Nanobody variants against the calponin-homology domain of Drosophila Sickie

An aspartate on a surface loop, ringed by the binder's tyrosines, is the most distinctive residue of this site on the calponin-homology (CH) domain of Drosophila melanogaster protein sickie. The binder is a nanobody (VHH). All structures and binding changes described here are computational predictions, not laboratory observations.

Target sequence: RDYAEIYTDWANYYLERAKSKRKVTDLSADCRDGLLLAEVIEAVTSFKVPDLVKKPKNQQQMFDNVNSCLHVLRSQSVGGLENITTNDICAGRLKAVLALFFALSRFKQ

Starting nanobody: QGQLVESGGGLVQPGGSLRLSCADAGDISTYLYMAWYRQAPGKERELVARIYSDGTTSYADFVKGRFTISRDNAKSTLYLQMNSLKPEDTAMYYCARVVFLRPGPVKYYWGQGTRVTVSA

Co-folded model of the target and the binder:
Amino acid sequence: RDYAEIYTDWANYYLERAKSKRKVTDLSADCRDGLLLAEVIEAVTSFKVPDLVKKPKNQQQMFDNVNSCLHVLRSQSVGGLENITTNDICAGRLKAVLALFFALSRFKQ
Amino acid sequence: QGQLVESGGGLVQPGGSLRLSCADAGDISTYLYMAWYRQAPGKERELVARIYSDGTTSYADFVKGRFTISRDNAKSTLYLQMNSLKPEDTAMYYCARVVFLRPGPVKYYWGQGTRVTVSA
């Protein structure tokens, strides 16, 4: 019963309502390629993340996907993202991922 | 999309260089990024390079360090420096301003394109 479990359940609630074929099973690990994160963002906010690399084959492509996600959120004035870097998310750093989901959940409220 | 005008395309030999320009005469207020896309005959349009409003850039894998996107804010002009050109780079190249509509979809404002032909 921790925040990773809470945000995992929260994200899966929206993914299921959006009829996504994907499910979050490990919150910080599953955000690393940017594709699941982009689906969660769209399911929660309706913000579409454009020009994603659909089958990322290397770290740079994963970086580009996560970077797009963060740019979309920042461009829509989602607060609390100042200390979150693309590298932190791509590295699966749990603290950064939790801060990202906290910011997203606050914006959704 | 009469507010974005590309130039700088042409015929060049393999290994050569071209610099594409995109004059953005329209409102340059908020945007997500500006980008170059290309479309070869019979293929879908694909992203080549983009530059976000904060200056962050990214490139398609096929670029492999050969192209550089940049923007001159004083001139309201987007550039694509293309070096070490290959025949497979032959395509129409389009400039775009990508805008996030709130709420709603991403909107692309396209130029009319400039042709690049890389031929021995």
């Amino acid at each position: 019963r921790d925040y990773a479990e809470i945000y995992t359940d929260w994200a899966n609630y929206y993914l299921e309502r959006a009829k996504s074929k994907r499910k979050v099973t490990d919150l910080s690990a599953d955000c690393r390629d940017g594709l699941l994160l982009a689906e969660v963002i769209e399911a929660v906010t309706s913000f579409k993340v454009p020009d994603l690399v659909k089958k990322p084959k290397n770290q740079q492509q994963m970086f580009d996907n996560v970077n797009s996600c963060l740019h979309v959120l920042r461009s829509q004035s989602v607060g609390g993202l100042e200390n979150i870097t693309t590298n932190d998310i791509c590295a699966g750093r749990l603290k950064a991922v939790l801060a990202l989901f906290f910011a997203l959940s606050r914006f959704k409220q | 999309q009469g507010q974005l005008v590309e130039s700088g395309g042409g015929l060049v030999q393999p290994g050569g260089s071209l610099r594409l320009s995109c004059a953005d005469a329209g409102d340059i207020s908020t945007y997500l990024y500006m980008a170059w896309y290309r479309q070869a005959p019979g293929k879908e349009r694909e992203l080549v390079a983009r530059i976000y409003s904060d200056g962050t850039t990214s490139y398609a894998d096929f670029v492999k360090g050969r192209f550089t996107i940049s923007r001159d804010n004083a001139k309201s002009t987007l550039y694509l420096q293309m070096n070490s050109l290959k025949p497979e780079d032959t395509a129409m190249y389009y400039c775009a301003r990508v805008v996030f509509l709130r709420p709603g979809p991403v909107k692309y404002y396209w130029g009319q394109g400039t042709r690049v032909t890389v031929s021995a």

Numbering is sequential along each chain and follows no antibody scheme. The aspartate, target Asp51, hydrogen-bonds with binder Tyr33, Tyr37 and Tyr108, and through its backbone with binder Arg50. Binder Leu32 rests against target Pro50, His71 and Val72. CDR2 gathers around target His71, while CDR3 reaches target Phe47 and Gln76. Each variant is built on the current lead and compared with it.

F100Y adds a hydroxyl to binder Phe100, a CDR3 residue lying against target Phe47, Val72 and Gln76. The variant is superior by the score and becomes the current lead. Tyr100 keeps those contacts and hydrogen-bonds to the backbone of target Lys48, which may explain its advantage over phenylalanine. Elsewhere, binder Ser58 meets target Asp64.

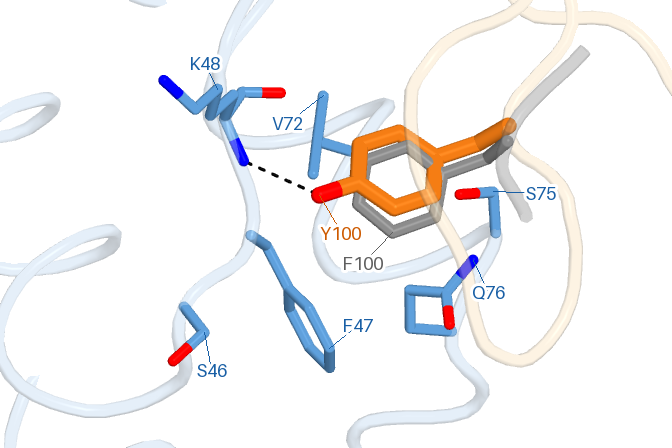
F100Y, with the old side chain in gray, the new one in orange, and target residues including Phe47, Lys48, Val72 and Gln76 in blue. Dashes in these pictures mark polar contacts in a single prediction; the description keeps to bonds found in a majority of the models.

In CDR1, Y33I replaces a tyrosine that covers target Pro50 and Asp51 and hydrogen-bonds to the latter. A far weaker binder is expected, and the complex cannot be modelled reliably. Isoleucine is shorter and has no hydroxyl, so it probably can neither cover the proline nor bond with the aspartate.

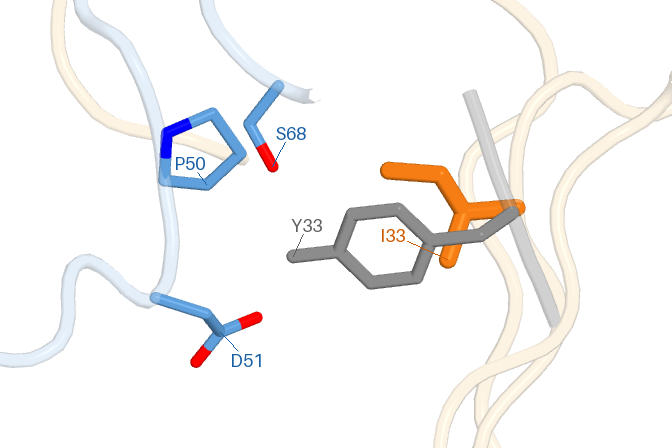
Y33I laid onto the lead's pose, beside target Pro50, Asp51 and Ser68.

T30N changes binder Thr30, a CDR1 residue with no lasting target contact. By the score the two designs are about level, and the edit is not kept. Asn30 also stays clear of the target, which likely explains the tolerance, although binder Tyr33 loses its packing against target Asp51.

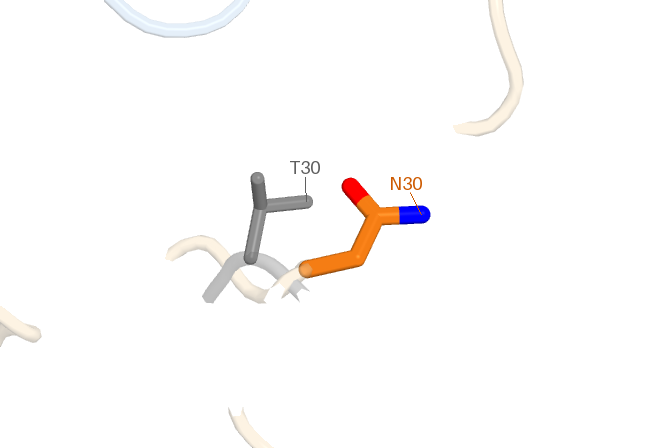
T30N, with no target residue near enough to draw.

P103S swaps out a CDR3 proline that makes no consistent contact with the target. Predicted binding is essentially unchanged, so the current lead stands. The serine finds no steady partner in this variant either.

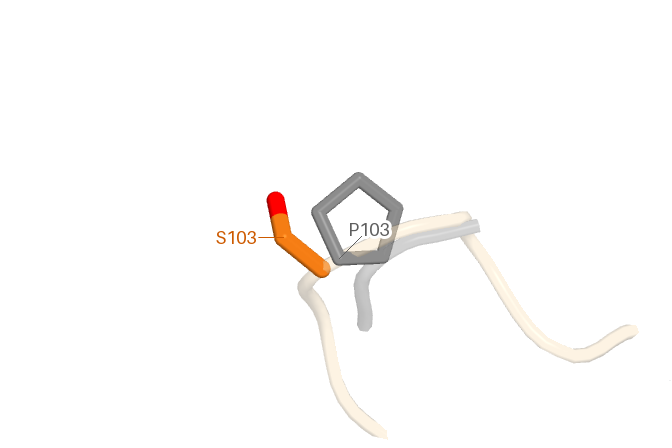
P103S, with no target residue within drawing range.

Y52D puts an acid in CDR2, where binder Tyr52 lies against target Ser68 and His71 and hydrogen-bonds to Ser68 and the Asp64 backbone. The result is far inferior by the score, with no dependable placement on the target. The likely cost is the ring against His71, and a negative charge near Asp64 may add to it.

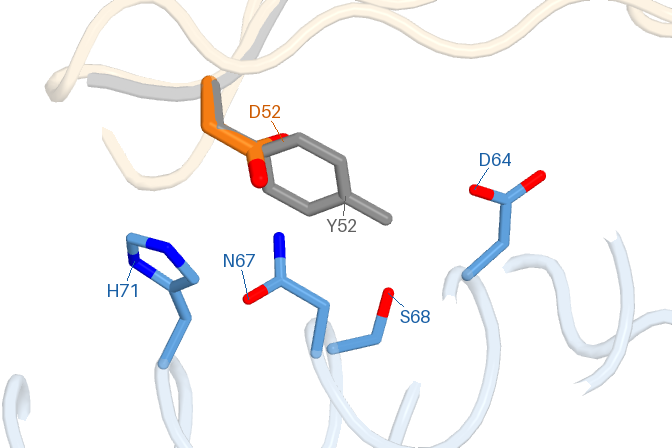
Y52D superimposed on the lead's pose, with target Asp64, Asn67, Ser68 and His71.

R102L removes a CDR3 arginine that, in the current lead, hydrogen-bonds to target Ser77. This variant is expected to be a weaker binder, and its docking is uncertain. A leucine side chain cannot donate hydrogen bonds, which plausibly suits this polar edge of the site poorly.

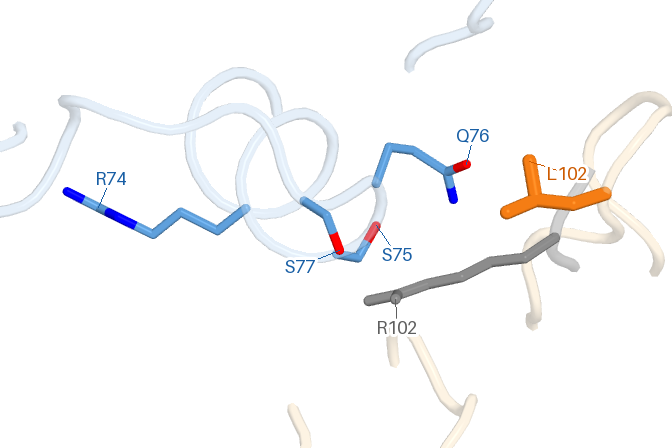
R102L near target Arg74, Ser75, Gln76 and Ser77.

Y100L replaces the CDR3 tyrosine that touches target Phe47, Val72 and Gln76 and bonds to the Lys48 backbone. A stronger binder is expected, and this variant takes over as the current lead. Leu100 sits against Phe47 and Gln76, while binder Arg50 and Tyr52 lose their hydrogen bonds to target Ser68. The contacts do not explain the gain. A branched aliphatic group may simply fit better than a ring, and the tyrosine's bond to Lys48 appears dispensable.

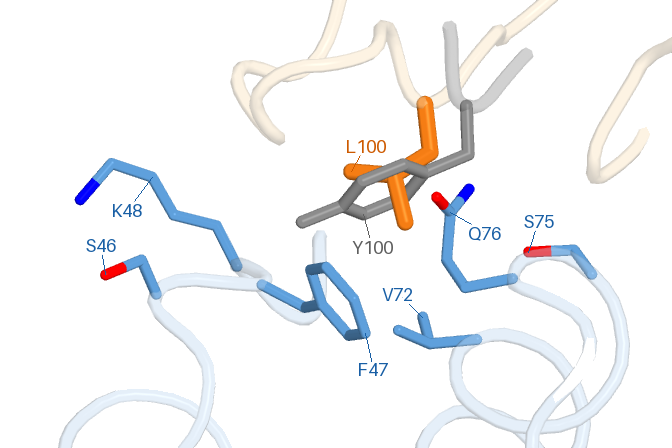
Y100L among target Phe47, Lys48, Val72 and Gln76.

Y52L puts leucine in place of binder Tyr52, whose contact is now with target His71. By the score it is far inferior, and no trustworthy binding mode emerges. Hydrophobicity alone seems insufficient here, perhaps because the histidine pairs best with a flat ring.

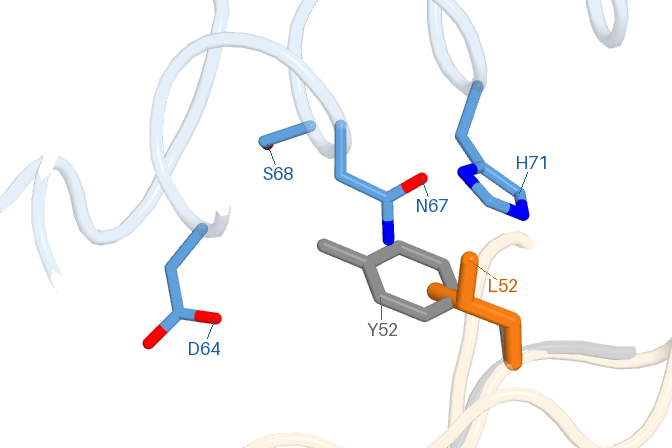
Y52L overlaid on the lead's pose, with target Asp64, Asn67, Ser68 and His71.

Y52F removes only the hydroxyl from the same tyrosine, leaving the ring that meets target His71. The variant is inferior by the score. Phe52 still rests on target His71 and also on Ser68. Binder Leu47 now touches target Asp51, binder Arg50 regains its bond to Ser68, and the backbone of binder Leu100 bonds to target Gln76. The ring apparently preserves the docking, and the hydroxyl seems to add something that the contacts do not reveal.

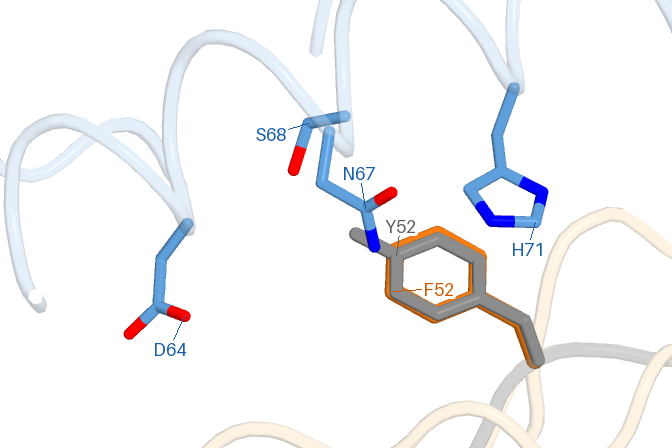
Y52F facing target Asp64, Asn67, Ser68 and His71.

S58Y enlarges a CDR2 serine that only grazes target Asp64. It is expected to give a much weaker binder, and the nanobody has no well-defined position on the target. There may be too little room for an aromatic side chain at this margin.

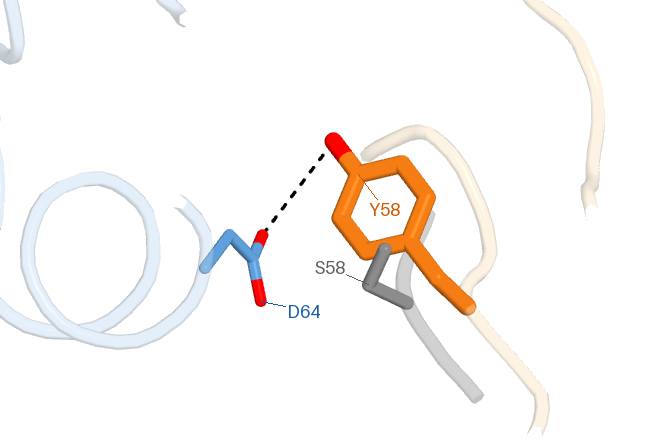
S58Y next to target Asp64.

With Y52T, a small hydroxyl-bearing residue replaces the binder ring that lies on target His71. The variant is far inferior by the score and yields no credible complex. Threonine presumably lacks both the reach and the flat surface of tyrosine.

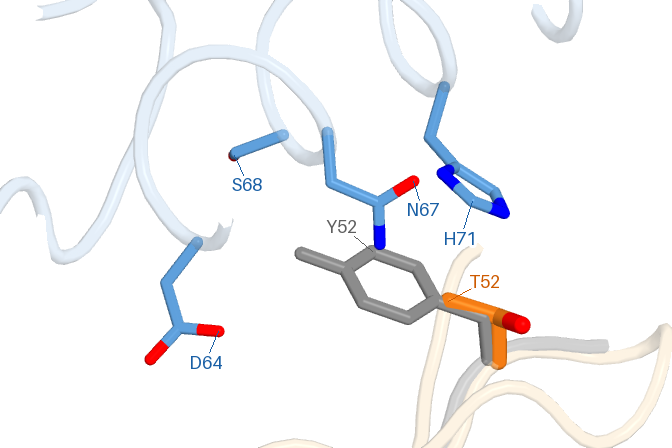
Y52T placed on the lead's pose, with target Asp64, Asn67, Ser68 and His71.

R50H shortens the CDR2 arginine that hydrogen-bonds to the backbone of target Asp51. The prediction is a far weaker binder whose placement is unresolved. Histidine probably cannot span the gap, and it is mostly neutral, so it gives up a positive charge near target Asp51 and Asp64.

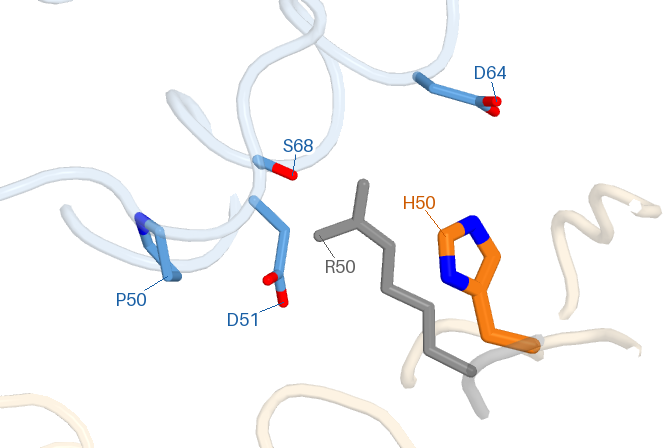
R50H with target Pro50, Asp51, Asp64 and Ser68.

L100A trims the CDR3 leucine seated against target Phe47 and Gln76. The trimmed variant is inferior by the score. Ala100 bonds to Gln76 through its backbone, and binder Tyr52 regains its bond to target Ser68, but the side-chain packing at position 100 is gone. A methyl group is likely too small to cover this hydrophobic patch.

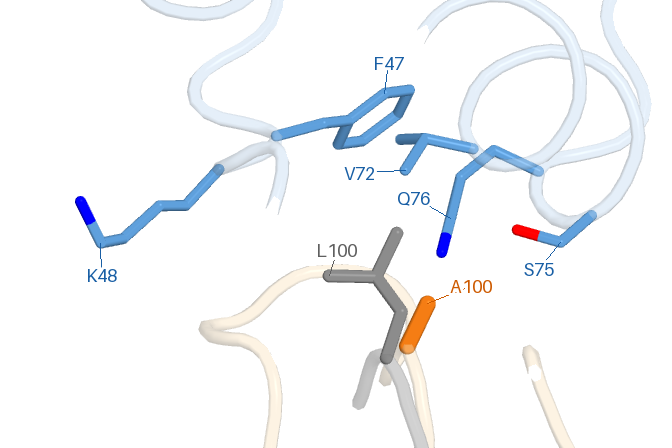
L100A opposite target Phe47, Val72 and Gln76.

T56K brings a long, positive side chain to CDR2, where binder Thr56 lightly brushes target Asn67 and His71. This is expected to be a much weaker binder. Lys56 lies against His71 and binder Tyr52 bonds to target Ser68, so the contacts offer no clear cause. Confining a flexible, charged chain beside the histidine may be costly.

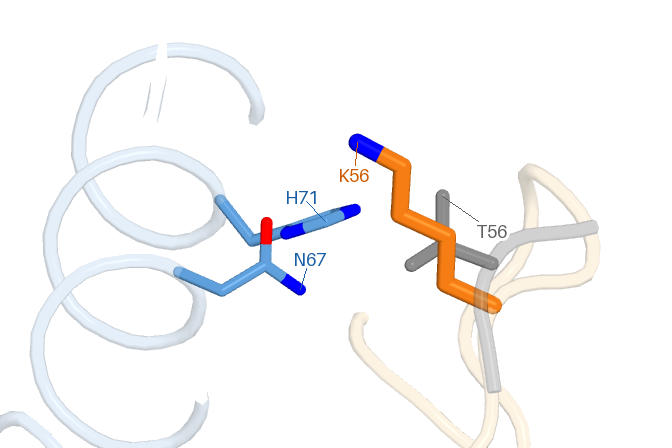
T56K beside target Asn67 and His71.

P103S is now made in the lead carrying Leu100, where binder Pro103 still has no stable target contact. The variant is far superior by the score and becomes the current lead. Ser103 only skims target Ser46, but new hydrogen bonds join the backbone of binder Leu100 to target Gln76, and the backbone of binder Gly104 to that of target Lys48. Releasing the proline's constraint probably lets CDR3 settle onto the target. The same edit was neutral alongside Tyr100, which suggests that its benefit depends on the residue at position 100.

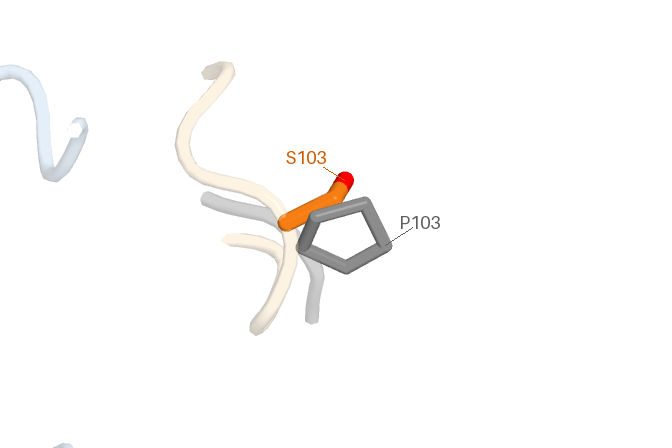
P103S in the Leu100 background, with no target residue close enough to show.

Y52L is applied to this new lead, in which binder Tyr52 still leans on target His71. A far weaker binder is again expected, with no reliable docking. The added CDR3 bonds apparently cannot compensate for losing the ring.

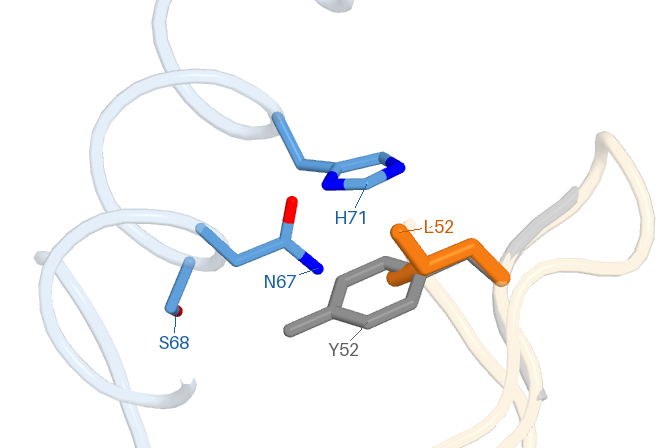
Y52L mapped onto the lead's pose, with target Asn67, Ser68 and His71.

The best design overall carries F100L/P103S relative to the start. It is expected to be a far stronger binder than the starting nanobody, and its interface is modelled with confidence.

Final nanobody: QGQLVESGGGLVQPGGSLRLSCADAGDISTYLYMAWYRQAPGKERELVARIYSDGTTSYADFVKGRFTISRDNAKSTLYLQMNSLKPEDTAMYYCARVVLLRSGPVKYYWGQGTRVTVSA

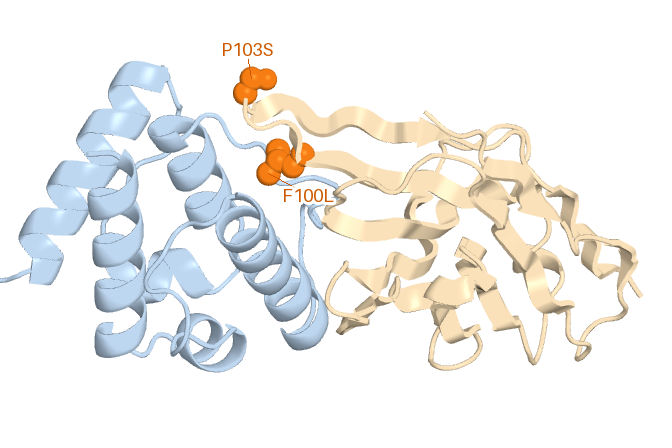
The whole final complex, with the target in pale blue, the binder in pale orange and the side chains that differ from the start as orange spheres.

The predictions favor a binder that holds both the target loop around Pro50 and Asp51 and the helix bearing His71. At the loop, they favor tyrosine at binder position 33 and arginine at 50. Binder Tyr37 and Tyr108 also bond to Asp51, and binder Leu32 bridges loop and helix, though these are untested by edits. Against the helix, binder position 52 does best with tyrosine: phenylalanine costs something, and leucine, threonine or aspartate costs far more.

In CDR3, the predictions favor leucine at 100 against target Phe47, Val72 and Gln76, arginine at 102 to bond with Gln76, and, together with that leucine, serine over proline at 103. They disfavor isoleucine at 33, histidine at 50, lysine at 56, tyrosine at 58, alanine at 100 and leucine at 102.